Substitutions in a minibinder against a DNA-(apurinic or apyrimidinic site) lyase

A leucine on a surface helix lay at the center of the binding site, offering a nonpolar side chain among charged neighbors. It belonged to the target, a DNA-(apurinic or apyrimidinic site) lyase from Actinomycetes, and facing it was an 86-residue minibinder. All structures and effects described here were predicted by computation and judged at the interface, not measured.

Target sequence: MPEGHTLHRLAGELTLVFGGREVEASSPQGRFAESAALIDGQVLVGAEAWGKHLFVGFPDERFVHIHLGLYGGLEVVAGVPEVPVPRGQVRLRLVAAPAGGSAAFSYADLRGATTCELLTRAERDLVVLRSGPDPLRADADPGLAWERIRRSRAPIGSLLMDQSVLAGVGNVYRAEVLFRHRIDPYRPGNTLRIGQWRAMWDDLVVLMREGVRTGRIDTVRPEHTPEAMGRPPRRDDHGGEVYVYRRNGMPCHVCGRSVRTAELQGRNLFWCSQCQRRYRSRALQ

Starting binder: SFVAELQRLLAKGSKKAYAELVEAFRRGIKESDDNLPHVIFAAEEAIKSNKKTGVASKKDLKAIKALLAEAKTKLAEVRRRRKAAQ

Predicted structure:
Amino acid sequence: MPEGHTLHRLAGELTLVFGGREVEASSPQGRFAESAALIDGQVLVGAEAWGKHLFVGFPDERFVHIHLGLYGGLEVVAGVPEVPVPRGQVRLRLVAAPAGGSAAFSYADLRGATTCELLTRAERDLVVLRSGPDPLRADADPGLAWERIRRSRAPIGSLLMDQSVLAGVGNVYRAEVLFRHRIDPYRPGNTLRIGQWRAMWDDLVVLMREGVRTGRIDTVRPEHTPEAMGRPPRRDDHGGEVYVYRRNGMPCHVCGRSVRTAELQGRNLFWCSQCQRRYRSRALQ
Amino acid sequence: SFVAELQRLLAKGSKKAYAELVEAFRRGIKESDDNLPHVIFAAEEAIKSNKKTGVASKKDLKAIKALLAEAKTKLAEVRRRRKAAQ
């Protein structure tokens, strides 16, 4: 599932492979054809992410704005002798021809994205204005998220998924950061202390930077790795080693109690009820 | 930047922040047509947030609503002119 680490990793790959190079742009499926024609033959300046939004920069302050949704993917392939025939529903294809003495092509194929559109700077900036701070951006201000959290009666489990509050955190990082900090996911945001928020933010920065580096979401502390616990490694294809995400019915790595699941606002919530004890408001005497 | 200023003021949501939003919207509308969608979004967000908090002065809320209407009208004119010129 694409969370902000995936988009930042893709932005880095696009910049490394295509940055400063002229690209051929096309829409094999056809739905982006007019926009692709406008950037075809132009220099790809670079790419950056904000939350789950990817912006691929072109001259004259134009940006290809991509949002993968739950099922979208962007494949980046460098160093091939020829570009393969497009397969499936490719919304956008970028191709860089060999440079210097190299005979190698590079290409990127976008499939299944919920958004692929050409924006002006002002339109890009509107997407940013709608977004909360992103833990992976150097310019992020966690205080902006705090102001929203401290005033909200909504559960912290809902607030961490709200991209206008906190950008780039999806269901895995939400579940894992709440577990790691022993916070009840149903706890209202306005009952949190600023120290708890700061600790979660700092932890998200570390976890998500590691996610960018590895392409996996690994959240277990050193003492809870398979090696450290003498347990088998995770066998499913849901990524790295985690405490609670999609581990419902399995023993908590810390306390052994069965991991819980429930639906919260249309998404599955995962937590350990012993490690993340139910918050009890003093105002509810 | 203008976007960063708007983000900070919307997050702050204090009585003073609403007064500062009025001035930011006036400046933004004057400085560039590109700011108009940002003013519209932020004004709508400020009005929505104030329905929950009630912290804005009546004067500032009235000004924000007027600036929202002004920005919407101007953006429609800008879009009409750009389409006619193509």

That leucine was target L129. Binder helix 1 met it with V3, L6 and Q7, and helix 3 with H38 and F41. At the edges of the site, binder D34 lay against target A122, and binder A11 reached target L144 and R151. Each candidate was made from and compared with the reference, the best design so far, which at first was the starting binder.

The first candidate combined H38L in helix 3 with A63S in helix 4, and predicted binding was greatly reduced. The histidine had hydrogen-bonded to the backbone of target A122 while resting against A122, D125, L126 and L129. Leucine, whose side chain cannot form hydrogen bonds, lost A122 but kept the others. Position 63 had no consistent target contact before or after, so H38L was the likelier cause, although it was not tested alone.

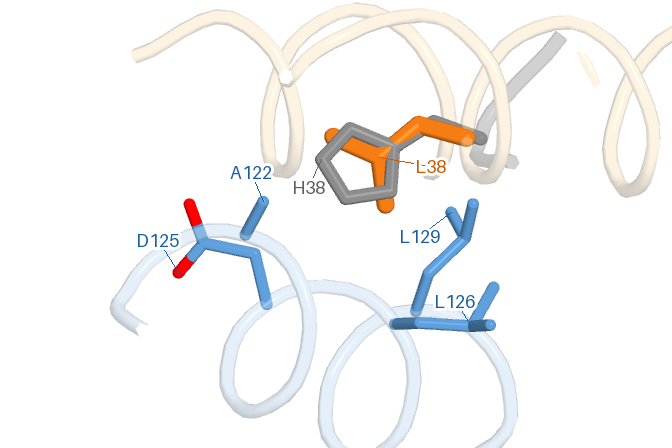
Binder substitution H38L beside target A122, D125, L126 and L129, with the old side chain gray, the new one orange and target residues blue. The close-ups each come from a single predicted structure, whose polar contacts are dashed; the text follows the consensus of the predictions, so the two can differ.

H38Y, on its own, was predicted to weaken binding severely. The candidate could not be placed reliably on the target, so its contacts were unknown. Tyrosine can donate a hydrogen bond, but its greater length may have prevented the one histidine made to target A122.

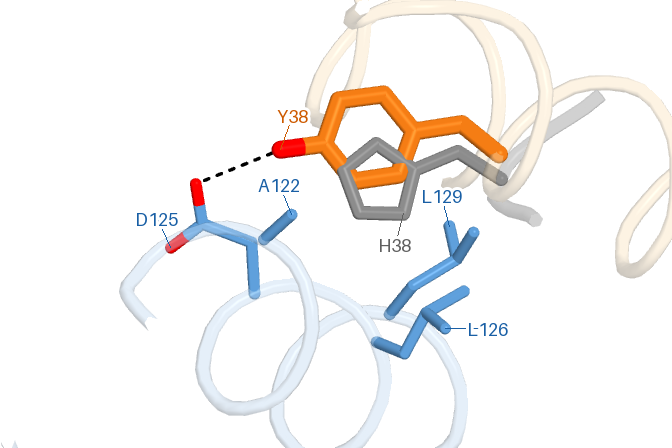
Binder H38Y with target A122, D125, L126 and L129.

For V3K in helix 1, the predicted effect was strongly negative. Valine had nestled against target D125 and L129, whereas the lysine candidate had no dependable binding arrangement. A salt bridge to D125 was conceivable, but a long, charged side chain was probably a poor substitute for compact nonpolar contact with L129.

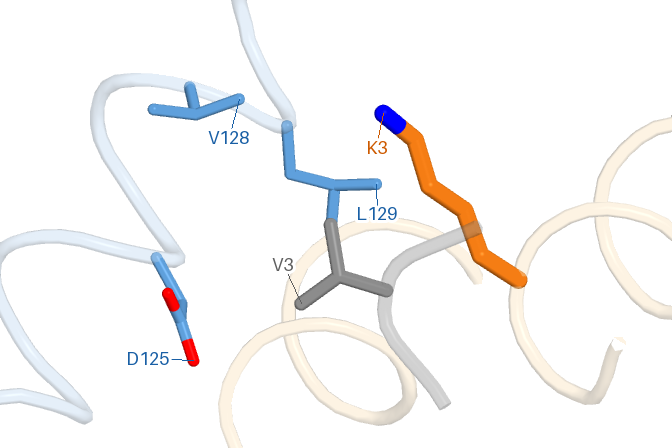
Binder V3K with target D125, V128 and L129.

A11I, further along helix 1, was expected to reduce affinity sharply. Alanine had touched target L144 while its backbone hydrogen-bonded to target R151. No trustworthy complex emerged with isoleucine, whose branched bulk may have blocked that close approach.

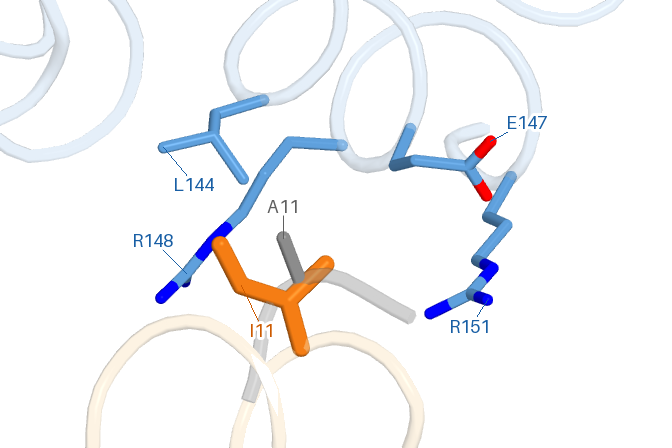
Binder A11I with target L144, E147, R148 and R151.

V3Y was predicted to be very harmful. Valine's fit against target D125 and L129 gave way to an uncertain placement of the binder. Taken with the lysine result, this suggested little tolerance for large side chains here, whether charged or aromatic.

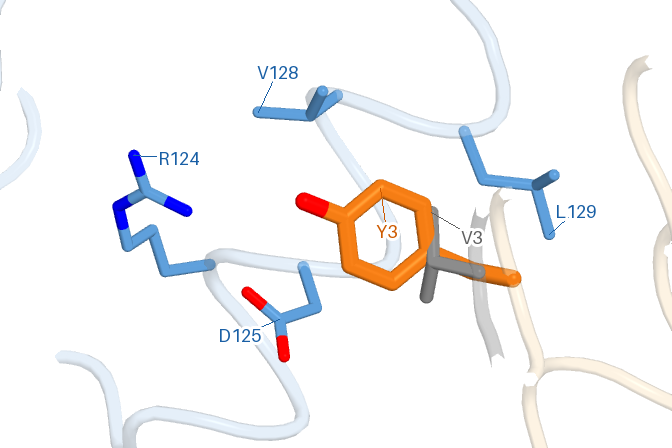
Binder V3Y with target R124, D125, V128 and L129.

G13W, in the loop after helix 1, was predicted to strengthen binding. Glycine had only grazed target R151, but tryptophan packed against it. A broad aromatic ring suits arginine's flat, positively charged end, which plausibly explained the gain. Although binder H38 lost its packing against target A122, this candidate became the reference.

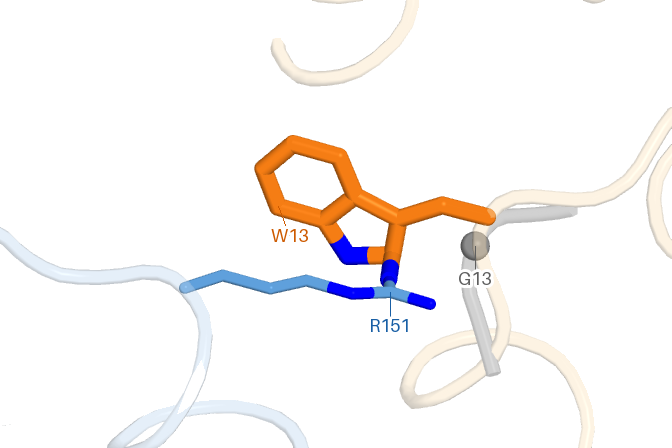
Binder G13W with target R151.

With F41Y in helix 3, predicted binding was improved. Both rings lay against target L126, L129 and R130, so the contacts did not explain the difference. The added hydroxyl may have suited the polar surroundings of R130 while the ring still covered the leucines. Y41 was carried forward with W13.

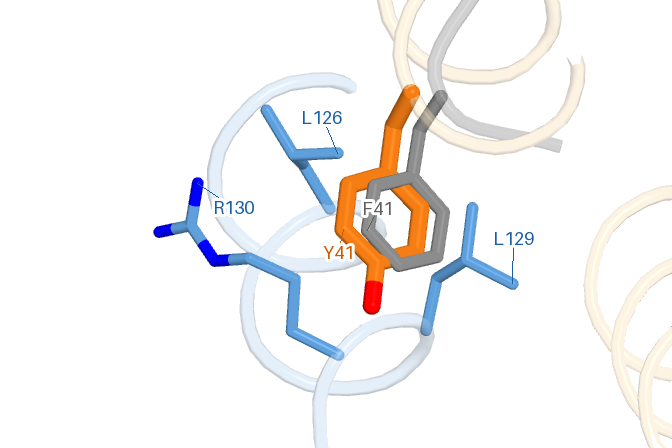
Binder F41Y with target L126, L129 and R130.

The next candidate paired Q7E with D34V and was expected to reduce affinity greatly. In the reference, Q7 touched target L129 and hydrogen-bonded to the backbone of target V128, while D34 leaned on target A122. The new complex was too uncertain to read. Glutamate lacks glutamine's hydrogen-bond-donating amide, a possible cause, but the two substitutions were never separated.

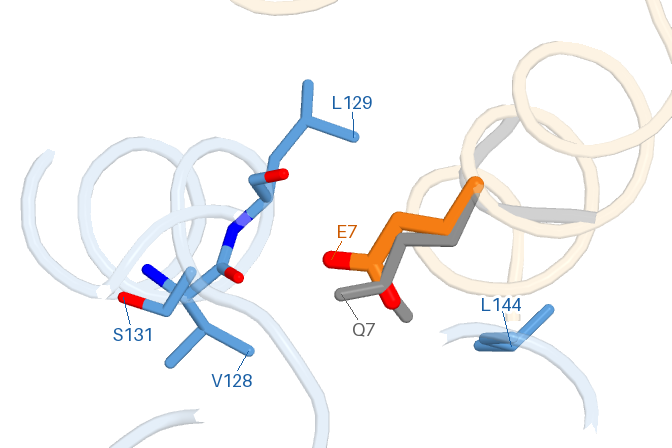
Binder Q7E, laid onto the earlier design's pose, with target V128, L129, S131 and L144.

The predicted effect of A11G was negative. Alanine, which in this reference sat against target E147, also made the backbone hydrogen bond to target R151. Glycine lost that bond and merely brushed target L144 and E147. The methyl group probably both filled a small space and steadied the helix.

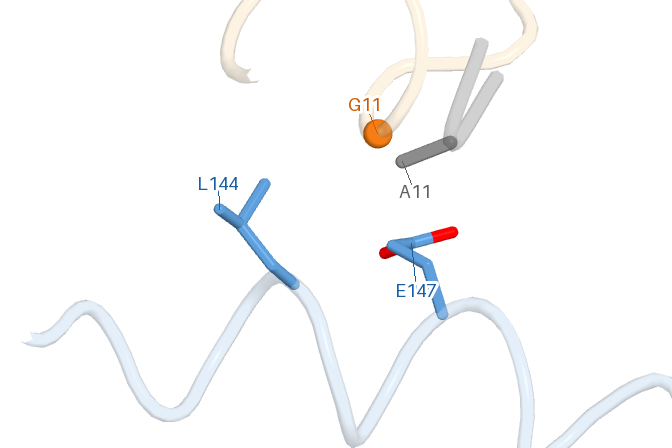
Binder A11G with target L144 and E147.

K12E, at the end of helix 1, was predicted to weaken binding markedly. Lysine had made only glancing contact with target R151, and the glutamate residue gained a backbone hydrogen bond to it. The contacts therefore did not account for the result. Repulsion from target E147 was one possibility, since a new charge responds to its whole neighborhood and not just the nearest arginine.

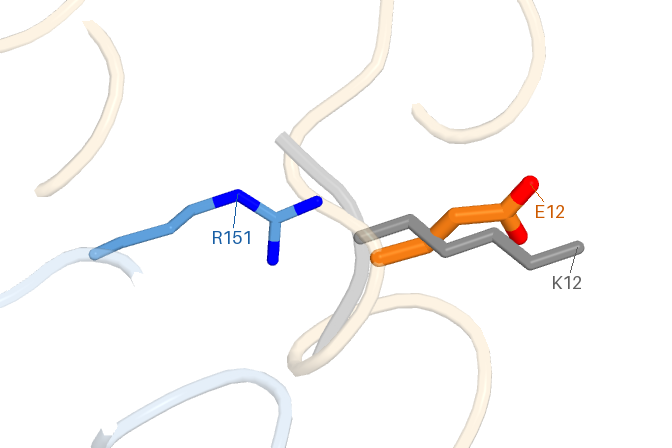
Binder K12E with target R151.

Predicted binding was much reduced by Y41I. Tyrosine had spanned target L126, L129 and R130, while the isoleucine candidate found no convincing position. Hydrophobicity alone was apparently insufficient, and the reach and flat face shared by phenylalanine and tyrosine seemed to matter.

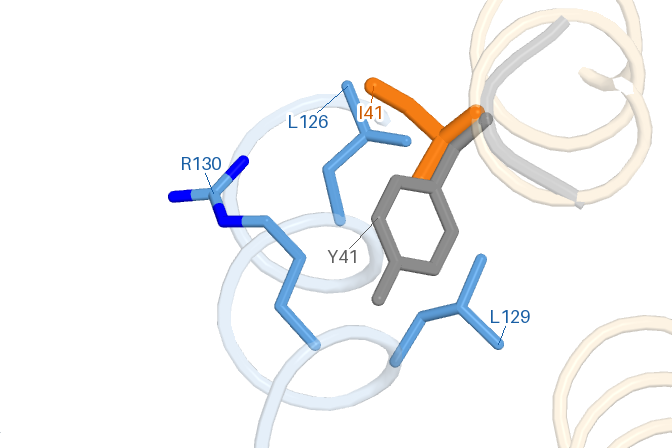
Binder Y41I with target L126, L129 and R130.

Together, L6M and A11E were predicted to be highly harmful. L6 had rested on target L129, and A11 had engaged target E147 and R151, but no reliable contacts could be assigned afterward. Glutamate may have brought unwelcome bulk and like charge next to E147, though a contribution from methionine could not be excluded.

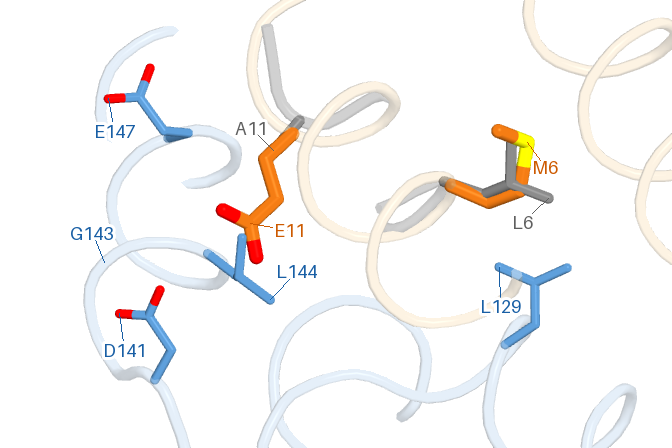
Binder A11E and L6M, laid onto the earlier design's pose, with target L129, D141, G143, L144 and E147.

V3G had a strongly negative predicted effect. Where valine had packed against target D125 and L129, glycine scarcely reached L129. Elsewhere, binder Q7 gained contact with target L144 and a hydrogen bond to the backbone of target S131, and binder K12 gained a backbone hydrogen bond to target R151. These additions apparently could not make up for the missing side chain or a more flexible helix.

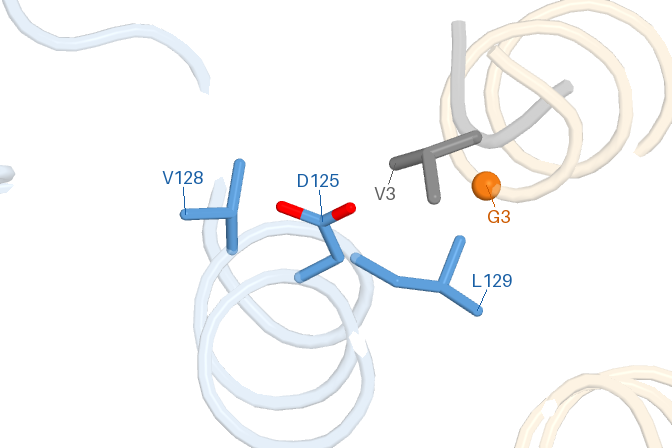
Binder V3G with target D125, V128 and L129.

A candidate carrying V3D and K12E was expected to reduce affinity steeply. V3 had lain against target D125 and L129, with K12 just skimming target R151, and the altered binder had no well-defined placement. Aspartate would plausibly repel D125 and cover L129 poorly. However, K12E alone had already carried a large predicted cost, so the share due to V3D was unknown.

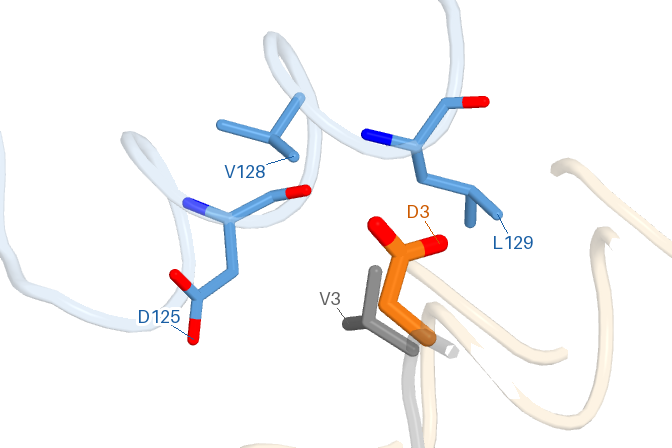
Binder V3D, laid onto the earlier design's pose, with target D125, V128 and L129.

H38F was predicted to weaken binding greatly. Phenylalanine kept the contacts with target D125, L126 and L129 and added packing against A122, but the hydrogen bond to the A122 backbone disappeared. Alongside the leucine and tyrosine candidates, this suggested that the position needed a compact ring with a well-placed hydrogen-bond donor.

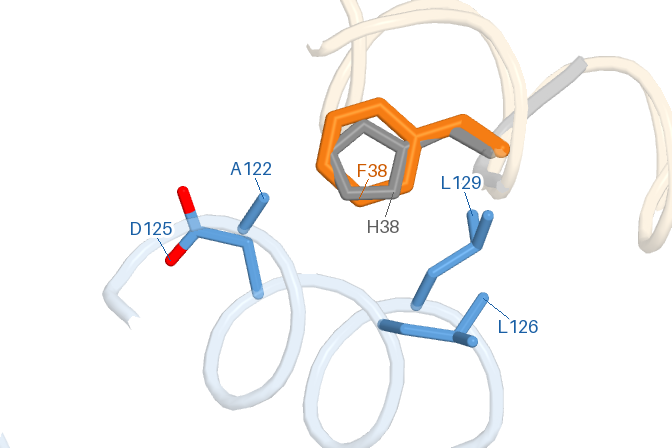
Binder H38F with target A122, D125, L126 and L129.

P37I and N50G, both in helix 3, were together expected to enhance affinity. Proline had hardly met target L126, whereas isoleucine settled against A122, E123 and L126. Binder K12 also gained a backbone hydrogen bond to target R151. Position 50 had no lasting target contact in either form. The added packing, perhaps with a more regular helix once proline was gone, made P37I the likelier contributor, but neither substitution was isolated. Both were kept.

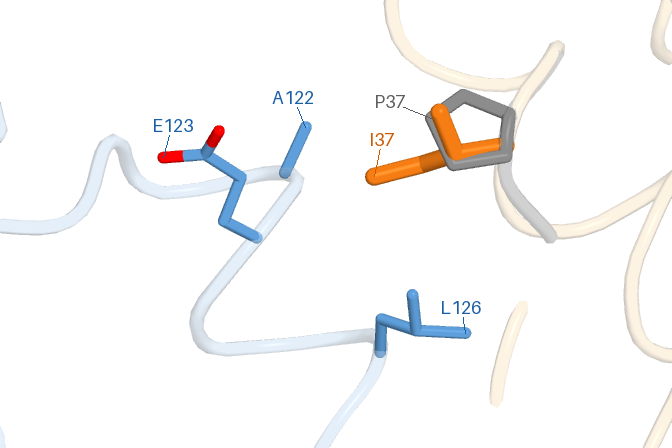
Binder P37I with target A122, E123 and L126.

That candidate was the best overall, carrying G13W, P37I, F41Y and N50G. Its predicted binding was greatly improved over the start, and its interface was modelled with confidence.

Final binder: SFVAELQRLLAKWSKKAYAELVEAFRRGIKESDDNLIHVIYAAEEAIKSGKKTGVASKKDLKAIKALLAEAKTKLAEVRRRRKAAQ

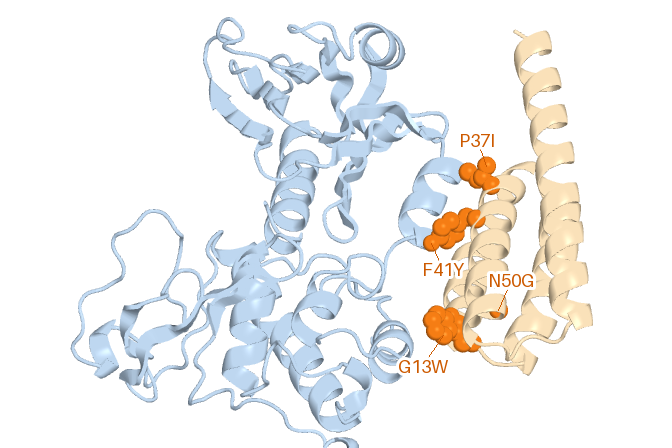
The whole final complex, with the target pale blue, the binder pale orange and side chains that differ from the start as orange spheres.

Overall, the predictions favored a binder that surrounded target L129 with V3, L6, Q7, H38 and an aromatic ring at position 41, preferably tyrosine. Binder Q7 and H38 added hydrogen bonds to the target backbone, although Q7, like L6 and D34, was never changed alone. At the edges, the favored design placed tryptophan 13 against target R151, a small alanine 11 beside target L144 and E147, and isoleucine 37 against target A122, E123 and L126. The changes to avoid, on these predictions, were large side chains or glycine at binder positions 3 and 11, glutamate at 12, trading histidine 38 for another ring, and giving up the ring at 41.